Redesigning a minibinder for a YtzH-like protein

The target is a YtzH-like protein from the Bacillaceae, or possibly one domain of it.

Target sequence: MPLDYQNQVTLLKDLLSEHQTECCGTAAECEQIERLIKSLMVNANVNDHVKNVLMNIYDYSQSSKNASELNSHISSQQENLTHWIQEIDSFS

The binder is a 93-residue miniprotein with this starting sequence: SSPMEIKRQIRLIRILLNFLEQFKKKGQYEALEDLKEIIRNLASDGEKLDKELAKAIRELMEIIEEEAEEGIEKVIEKLRKVKERLEKELAAL

Modelled complex:
């Protein structure tokens, strides 16, 4: 088994926390977030709430990666990042 | 390097250290292949890495390839030293 569920959730939280705290990131980080979410969606029995949170984070990563000014987009998402990080704490 | 590039490299090191410590605690050999891909993805963003950081990452990739677990602690210590130096450089700007 590659990364277990808890490792994947920890990495997702770490990446989002870095974006939230530093208001900056990279396209590679957004791509890794997307990979983690795809894996979490398949690898766990997730309820509708967890699915919705993961989908919102996936959309955030897509939007950030495709934005003309990636760091400006991340900065604009500060309130959402704070909310999602709190939600991730309930995944375990 | 700019302050943002120094911060980005410190962030990469924190992520790597967090995973290496989890690997040590759990002994998760199966995670090594995913760790390689994570490192490639995160380190390949087209930005110039600090020389010592790049060397530590290459050593880590070799350890994963050869399954030489005894080298992981050495790489952890190198990453901590590079992080500390970069933090001092950032504080001096």
């Amino acid at each position: 088994m590659p990364l277990d569920y808890q490792n994947q959730v920890t990495l997702l939280k770490d990446l989002l926390s870095e974006h939230q705290t530093e208001c900056c990131g990279t396209a590679a980080e957004c791509e890794q977030i997307e990979r983690l979410i795809k894996s979490l969606m398949v690898n766990a029995n997730v309820n509708d709430h967890v699915k919705n949170v993961l989908m919102n984070i996936y959309d955030y990563s897509q939007s950030s990666k495709n934005a003309s000014e990636l760091n400006s987009h991340i900065s604009s998402q500060q309130e959402n990042l704070t909310h999602w990080i709190q939600e991730i704490d309930s995944f375990s | 390097s700019s302050p943002m590039e120094i911060k980005r490299q410190i962030r990469l090191i924190r992520i790597l250290l967090n995973f290496l410590e989890q690997f040590k605690k759990k002994g998760q050999y199966e995670a090594l292949e995913d760790l390689k891909e994570i490192i490639r993805n995160l380190a390949s963003d087209g930005e110039k890495l600090d020389k010592e950081l790049a060397k530590a990452i290459r050593e880590l990739m070799e350890i994963i390839e050869e399954e030489a677990e005894e080298g992981i602690e050495k790489v952890i210590e190198k990453l901590r030293k590079v992080k500390e130096r970069l933090e001092k450089e950032l504080a001096a700007l």

The site runs from the target's N-terminal loop, M1 to D4, along a helical stretch from Q6 to E22, through a loop at C24 and into the helical stretch from A28 to R35. The binder faces it with its first two helices and neighboring loops. Every structure and binding effect described here is computed, and however plausible, none has been measured. Each design is made from, and compared with, the best one so far, called the current lead.

1. M4E+Q28N changes two contacting residues. Binder M4, in helix 1, rests against target C24, while loop residue Q28 hydrogen-bonds to target D4 and N7. The predicted effect is negative, and the starting sequence remains the current lead. The model cannot place this design reliably. Glutamate adds negative charge near an acidic surface, and asparagine may be too short for glutamine's hydrogen bonds, so either could be responsible.

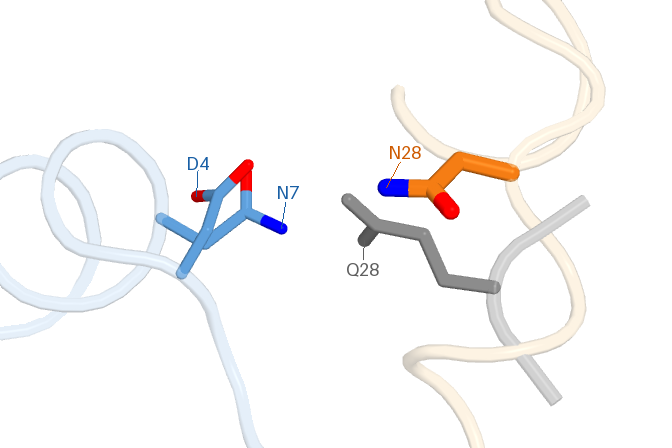
Q28N with target D4 and N7, showing the old side chain in gray, the new one in orange and target residues in blue. Dashes in these pictures mark polar contacts in a single prediction; only those that persist from model to model count as bonds in the text.

2. In R11Y+A31G, the original binder R11 of helix 1 lies against target E18 and forms a salt bridge with E29, and loop residue A31 touches target L3. The calculation strongly disfavors the pair. No dependable bound arrangement emerges. Tyrosine gives up a positive charge among glutamates and glycine gives up a methyl group against leucine, but this design cannot separate the two losses.

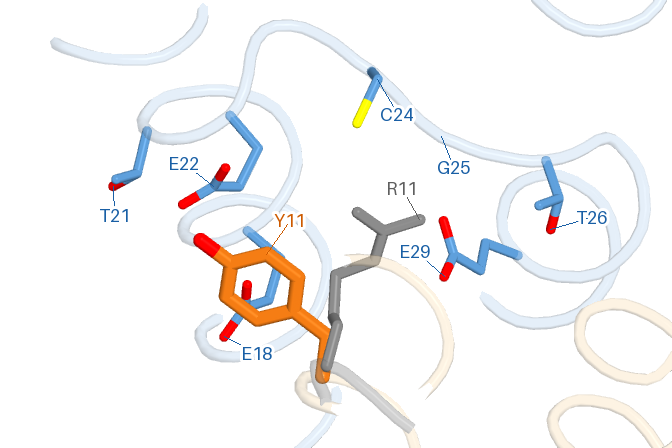
R11Y, laid onto the earlier design's pose, with target residues including E18, E22 and E29.

3. F19W enlarges an aromatic residue in binder helix 1 that sits against target L3 and L11. This single replacement is predicted to be strongly deleterious, and the binding mode becomes uncertain. The two leucines probably leave room for a phenyl ring but not for the wider indole of tryptophan.

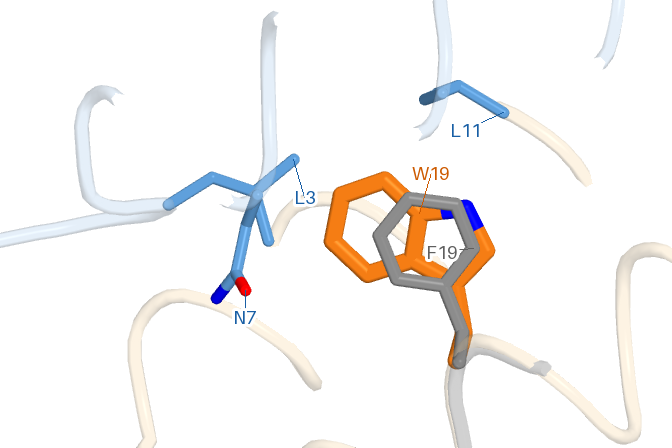
F19W, laid onto the earlier design's pose, with target L3, N7 and L11.

4. L17I alters a position in binder helix 1 that has no lasting contact with the target. The calculation favors it, and it becomes the current lead. I17 also stays clear of the target, but binder R11 now reaches target E22, and binder D45 hydrogen-bonds to target T26 and the backbone of A28. A small shift in the binder's own packing may be the cause, though the contacts do not establish this.

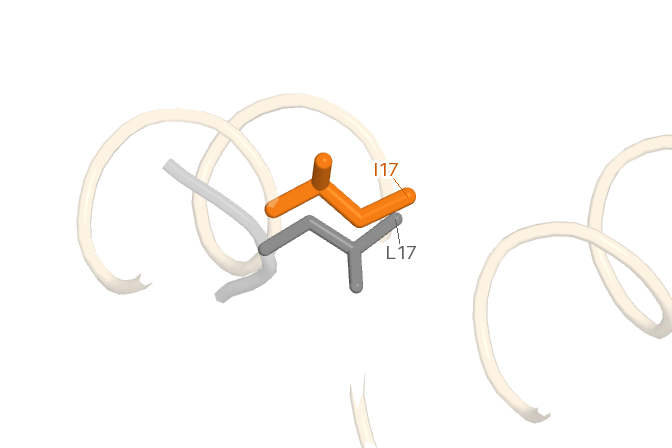
L17I, with no target residue near enough to be drawn.

5. I15P+K26F falls within binder helix 1, where I15 nestles against target L15 and E18, and K26 only grazes target D4, Q6 and N7. By the model, this design is far less likely to bind, and it has no well-defined position on the target. Proline is the natural suspect because it disrupts helical hydrogen bonding, although phenylalanine is also an unpromising match for the polar neighbors of position 26.

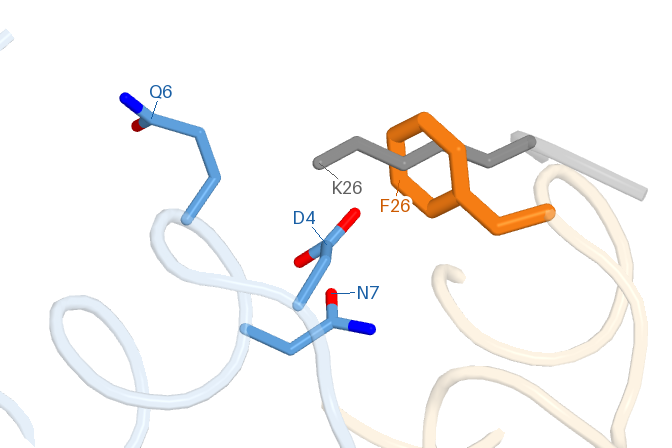
K26F, laid onto the earlier design's pose, with target D4, Q6 and N7.

6. R11Y now appears alone. In the current lead, binder R11 lies along target E18, E22 and C24 and pairs with E29. The predicted effect is strongly negative, with no trustworthy complex. This replacement is therefore damaging without A31G, probably because a rigid, neutral ring cannot stand in for a long, flexible cation within a cluster of carboxylates.

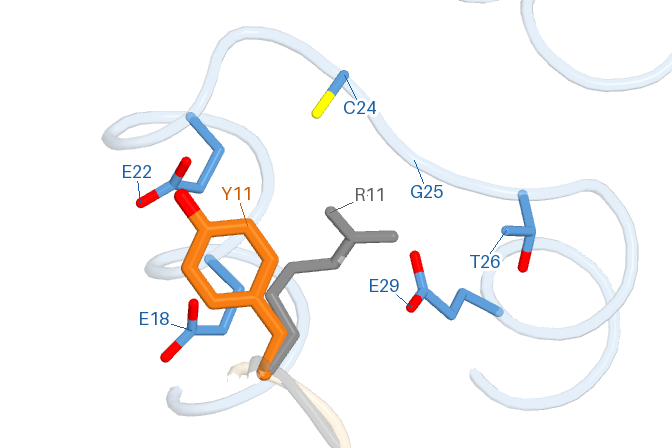
R11Y, laid onto the earlier design's pose, with target residues including E18, E22, C24 and E29.

7. R8H+N18R involves binder R8, which leans on target T26, and N18, which just brushes target D14, both from helix 1. The pair is predicted to be beneficial and is carried into the current lead. H8 keeps the T26 contact, while R18 forms salt bridges with target D14 and E18. Elsewhere, binder R11 gains a hydrogen bond to the backbone of target C24, which binder M4 no longer touches. The new charge pairing is an appealing explanation, but neither replacement is tested alone.

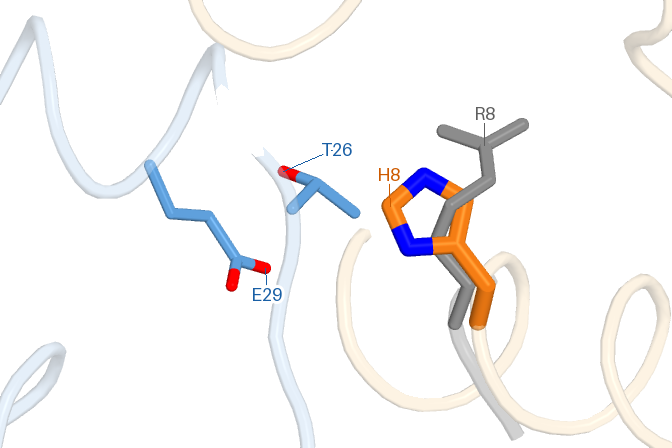
R8H with target T26 and E29.

8. R18N+Q22Y restores asparagine in place of the binder arginine that bridges target D14 and E18. It also replaces Q22 of helix 1, which hydrogen-bonds to target N7 and T10. The calculation disfavors this design. N18 makes only glancing contact with D14, and Y22 engages N7 but loses T10. The missing salt bridges would fit the reasoning in design 7, although the tyrosine could contribute too.

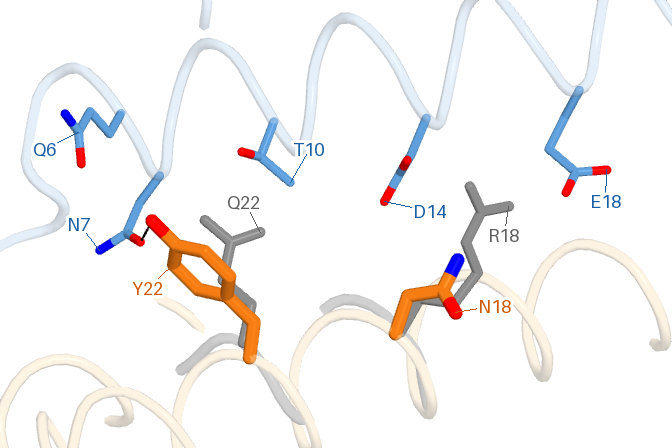
Q22Y and R18N with target Q6, N7, T10, D14 and E18.

9. K26H+E30V lies opposite the target's N-terminal end, where binder K26 skims target D4, Q6 and N7 and loop residue E30 contacts target M1. The predicted effect is large and negative. The model finds no convincing way to dock this design, and the light contacts of the old residues hardly explain that. Histidine lacks lysine's reach and reliable charge, while branched valine may distort the loop.

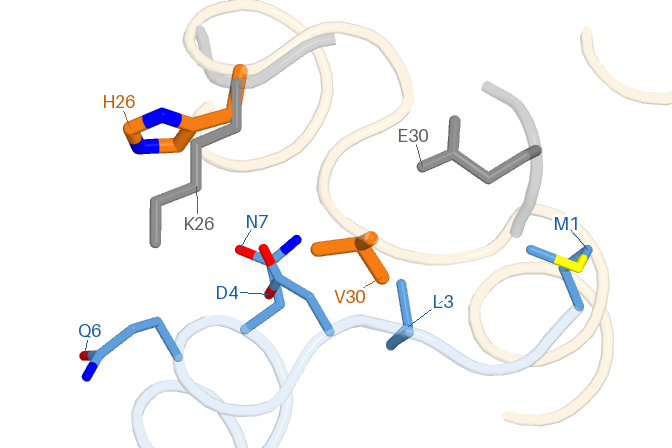
K26H and E30V, laid onto the earlier design's pose, with target M1, L3, D4, Q6 and N7.

10. Q22L+E30R replaces the binder glutamine that hydrogen-bonds to target N7 and T10, along with the glutamate beside target M1. The result is less likely to bind, by the model. R30 still contacts M1, whereas L22 merely rests on N7, without hydrogen bonds. As in design 8, position 22 loses T10, which suggests that glutamine suits this polar spot, though both designs contain a second replacement.

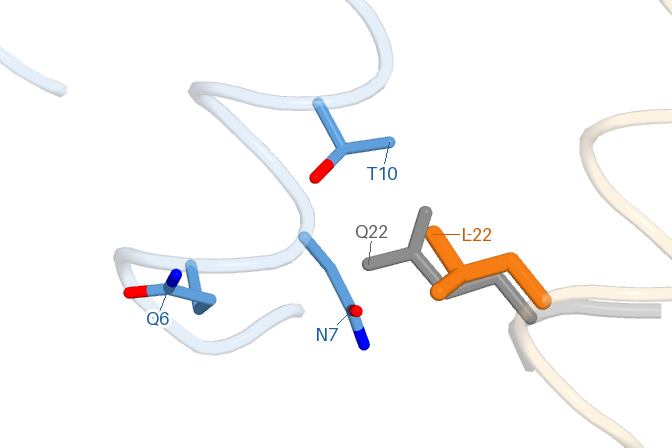
Q22L with target Q6, N7 and T10.

11. I15N+E37W touches both binder helices. I15 sits against target L15 and E18, and E37 in helix 2 forms a salt bridge with target R35. The combination is predicted to be strongly deleterious and leaves the complex poorly defined. Asparagine removes nonpolar surface opposite a leucine, and tryptophan trades a charge partner for bulk. Like design 5, it is consistent with a need for a hydrophobic, helix-compatible residue at 15 without proving one.

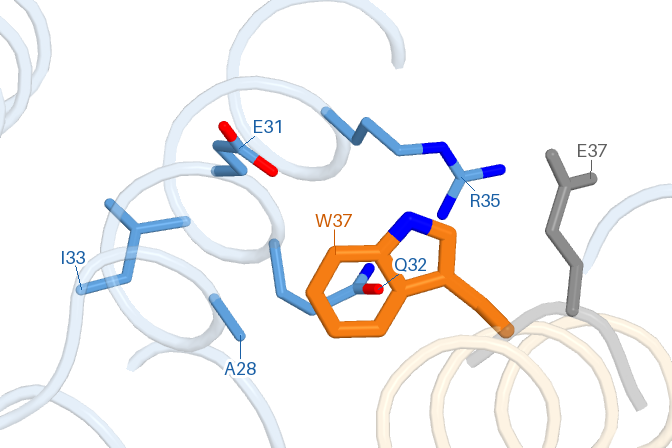
E37W, laid onto the earlier design's pose, with target residues including E31, Q32 and R35.

12. D34Y replaces an aspartate in binder helix 2 that touches target P2 and hydrogen-bonds to the backbone of L3. It is disfavored by the calculation. Y34 reaches target L3, L11 and L36, but the P2 contact and the backbone hydrogen bond disappear, and binder F19 loses L3. The ring seems to compete with F19 for the leucine patch, so new hydrophobic contact comes at the expense of existing interactions.

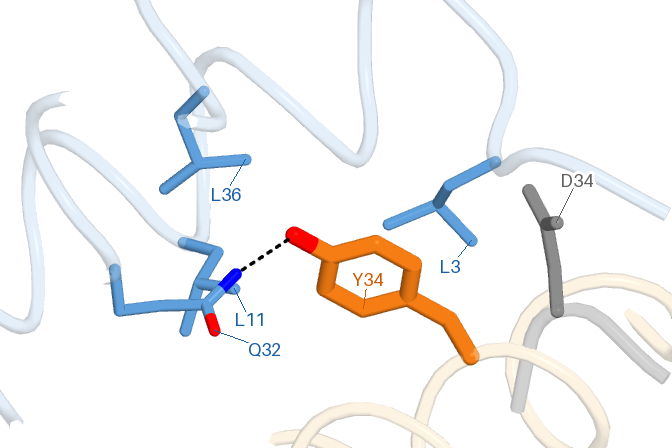
D34Y, with the old binder laid onto the new pose, and target L3, L11, Q32 and L36.

13. In Q28L+L42Q, the original binder Q28 lies against target D4 and hydrogen-bonds to its backbone, while L42 in helix 2 rests on target E29 and Q32. The model rates this design as much less likely to bind and gives it no reliable placement. Leucine cannot supply the side-chain hydrogen bond at 28, and glutamine makes position 42 polar near target L11 and L15. Either could account for the loss.

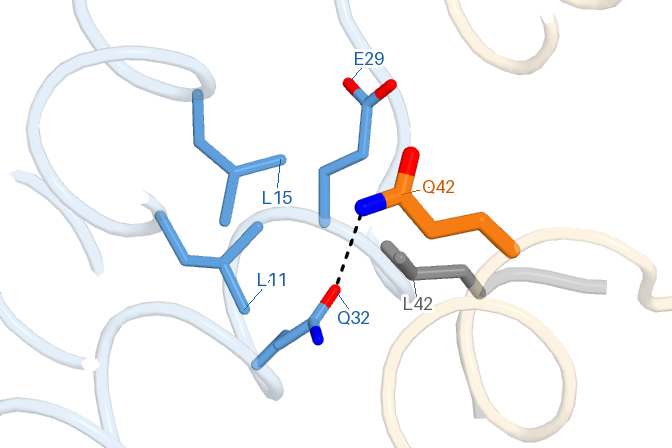
L42Q with target L11, L15, E29 and Q32.

14. D34E+D45G changes the binder aspartate that meets target P2 and the L3 backbone, plus a loop aspartate that by now has no persistent target contact. The predicted effect is positive, and both replacements join the current lead. E34 keeps the P2 contact and the hydrogen bond and adds packing against L3, while G45 stays out of contact. Unlike tyrosine, glutamate offers extra reach while keeping the carboxylate. Glycine may also help by relaxing the loop or removing negative charge, so credit cannot be assigned.

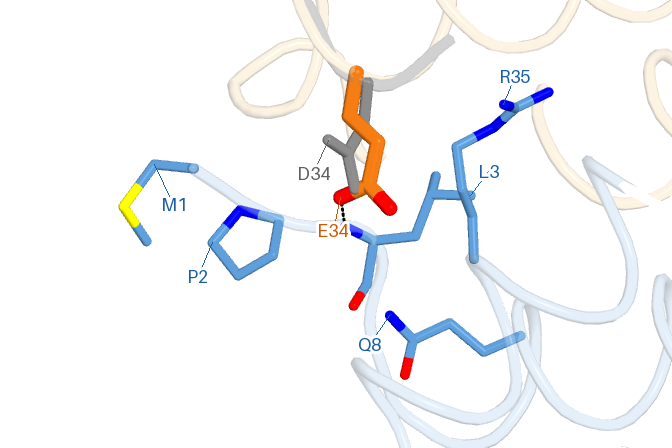
D34E with target M1, P2, L3, Q8 and R35.

15. R11Y+N41G replaces binder R11, here lying along target E18, C24 and G25 and paired with E29. It also replaces N41 of helix 2, which hydrogen-bonds to target Q32 and touches R35. The calculation again comes out strongly against the design, with no credible bound arrangement. Given design 6, R11Y is probably enough to explain this, so little is learned about N41G.

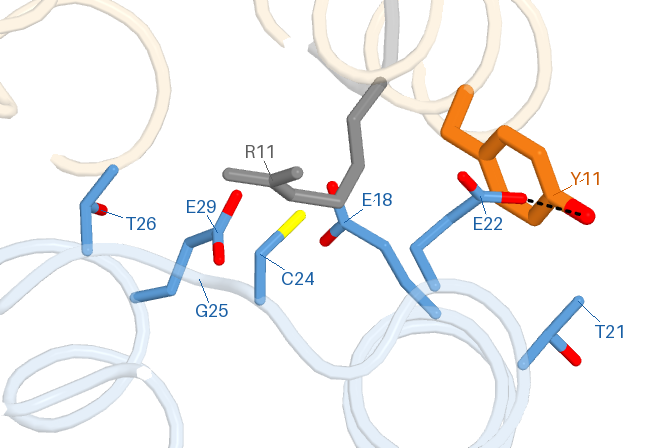
R11Y with target residues including E18, C24, G25 and E29.

16. I64K changes a binder loop residue that makes no regular contact with the target. It is predicted to be beneficial and becomes the current lead. K64 does not engage the target either. However, binder R11 gains a salt bridge with target E18 and K26 settles against target D4, while binder H8 loses target T26 and R18 loses its bridge to D14. Added positive charge may suit this acidic target, but the contacts offer no direct explanation.

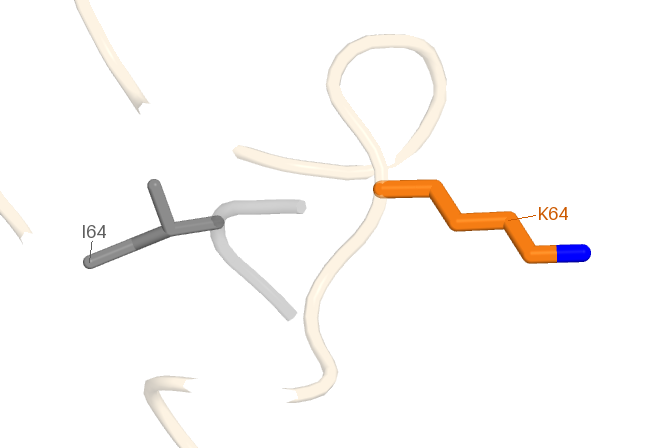
I64K, with the old binder laid onto the new pose and no target residue near enough to be drawn.

The best design overall is design 16, which carries R8H+L17I+N18R+D34E+D45G+I64K. The model places it confidently on the target and predicts it to be far more likely to bind than the starting design.

Final sequence: SSPMEIKHQIRLIRILIRFLEQFKKKGQYEALEELKEIIRNLASGGEKLDKELAKAIRELMEIKEEEAEEGIEKVIEKLRKVKERLEKELAAL

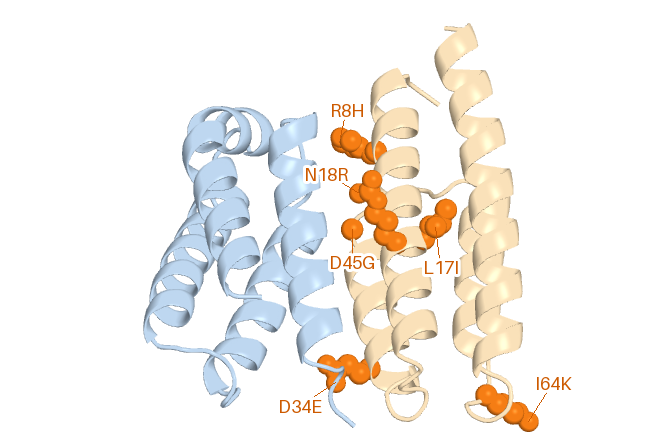
The whole final complex, with the target in pale blue, the binder in pale orange and side chains that differ from the start as orange spheres.

The predictions favor, first, a row of long, positive side chains on binder helix 1. R11, R14 and R18 all form salt bridges with target E18, with R11 also pairing with E29 and R14 with E22. The evidence is strongest for R11, since every design with tyrosine there is strongly disfavored. R14 is never varied.

They also favor hydrophobic residues of the right size. Binder F19 covers target L3 and L11, with F23 and A31 also meeting L3, while binder I15 and L42 contact target L15. Tryptophan at 19 and tyrosine at 34 are each disfavored alone, which suggests that this patch has little use for extra bulk.

Around the edges, the predictions favor polar side chains with enough reach. Binder Q28 and E34 hydrogen-bond to the backbone of the target's N-terminal loop, K26 pairs with target D4, Q22 meets target T10 and N41 hydrogen-bonds to target Q32. Support here comes mainly from contacts and paired replacements, so it is less certain. The changes to avoid, by the model, are losing the arginine at 11, crowding the leucine patch and, more tentatively, putting proline or polar residues at hydrophobic helical positions or trading these polar contacts for nonpolar ones. Positions off the interface also deserve attention, since L17I and I64K are each predicted to help without touching the target.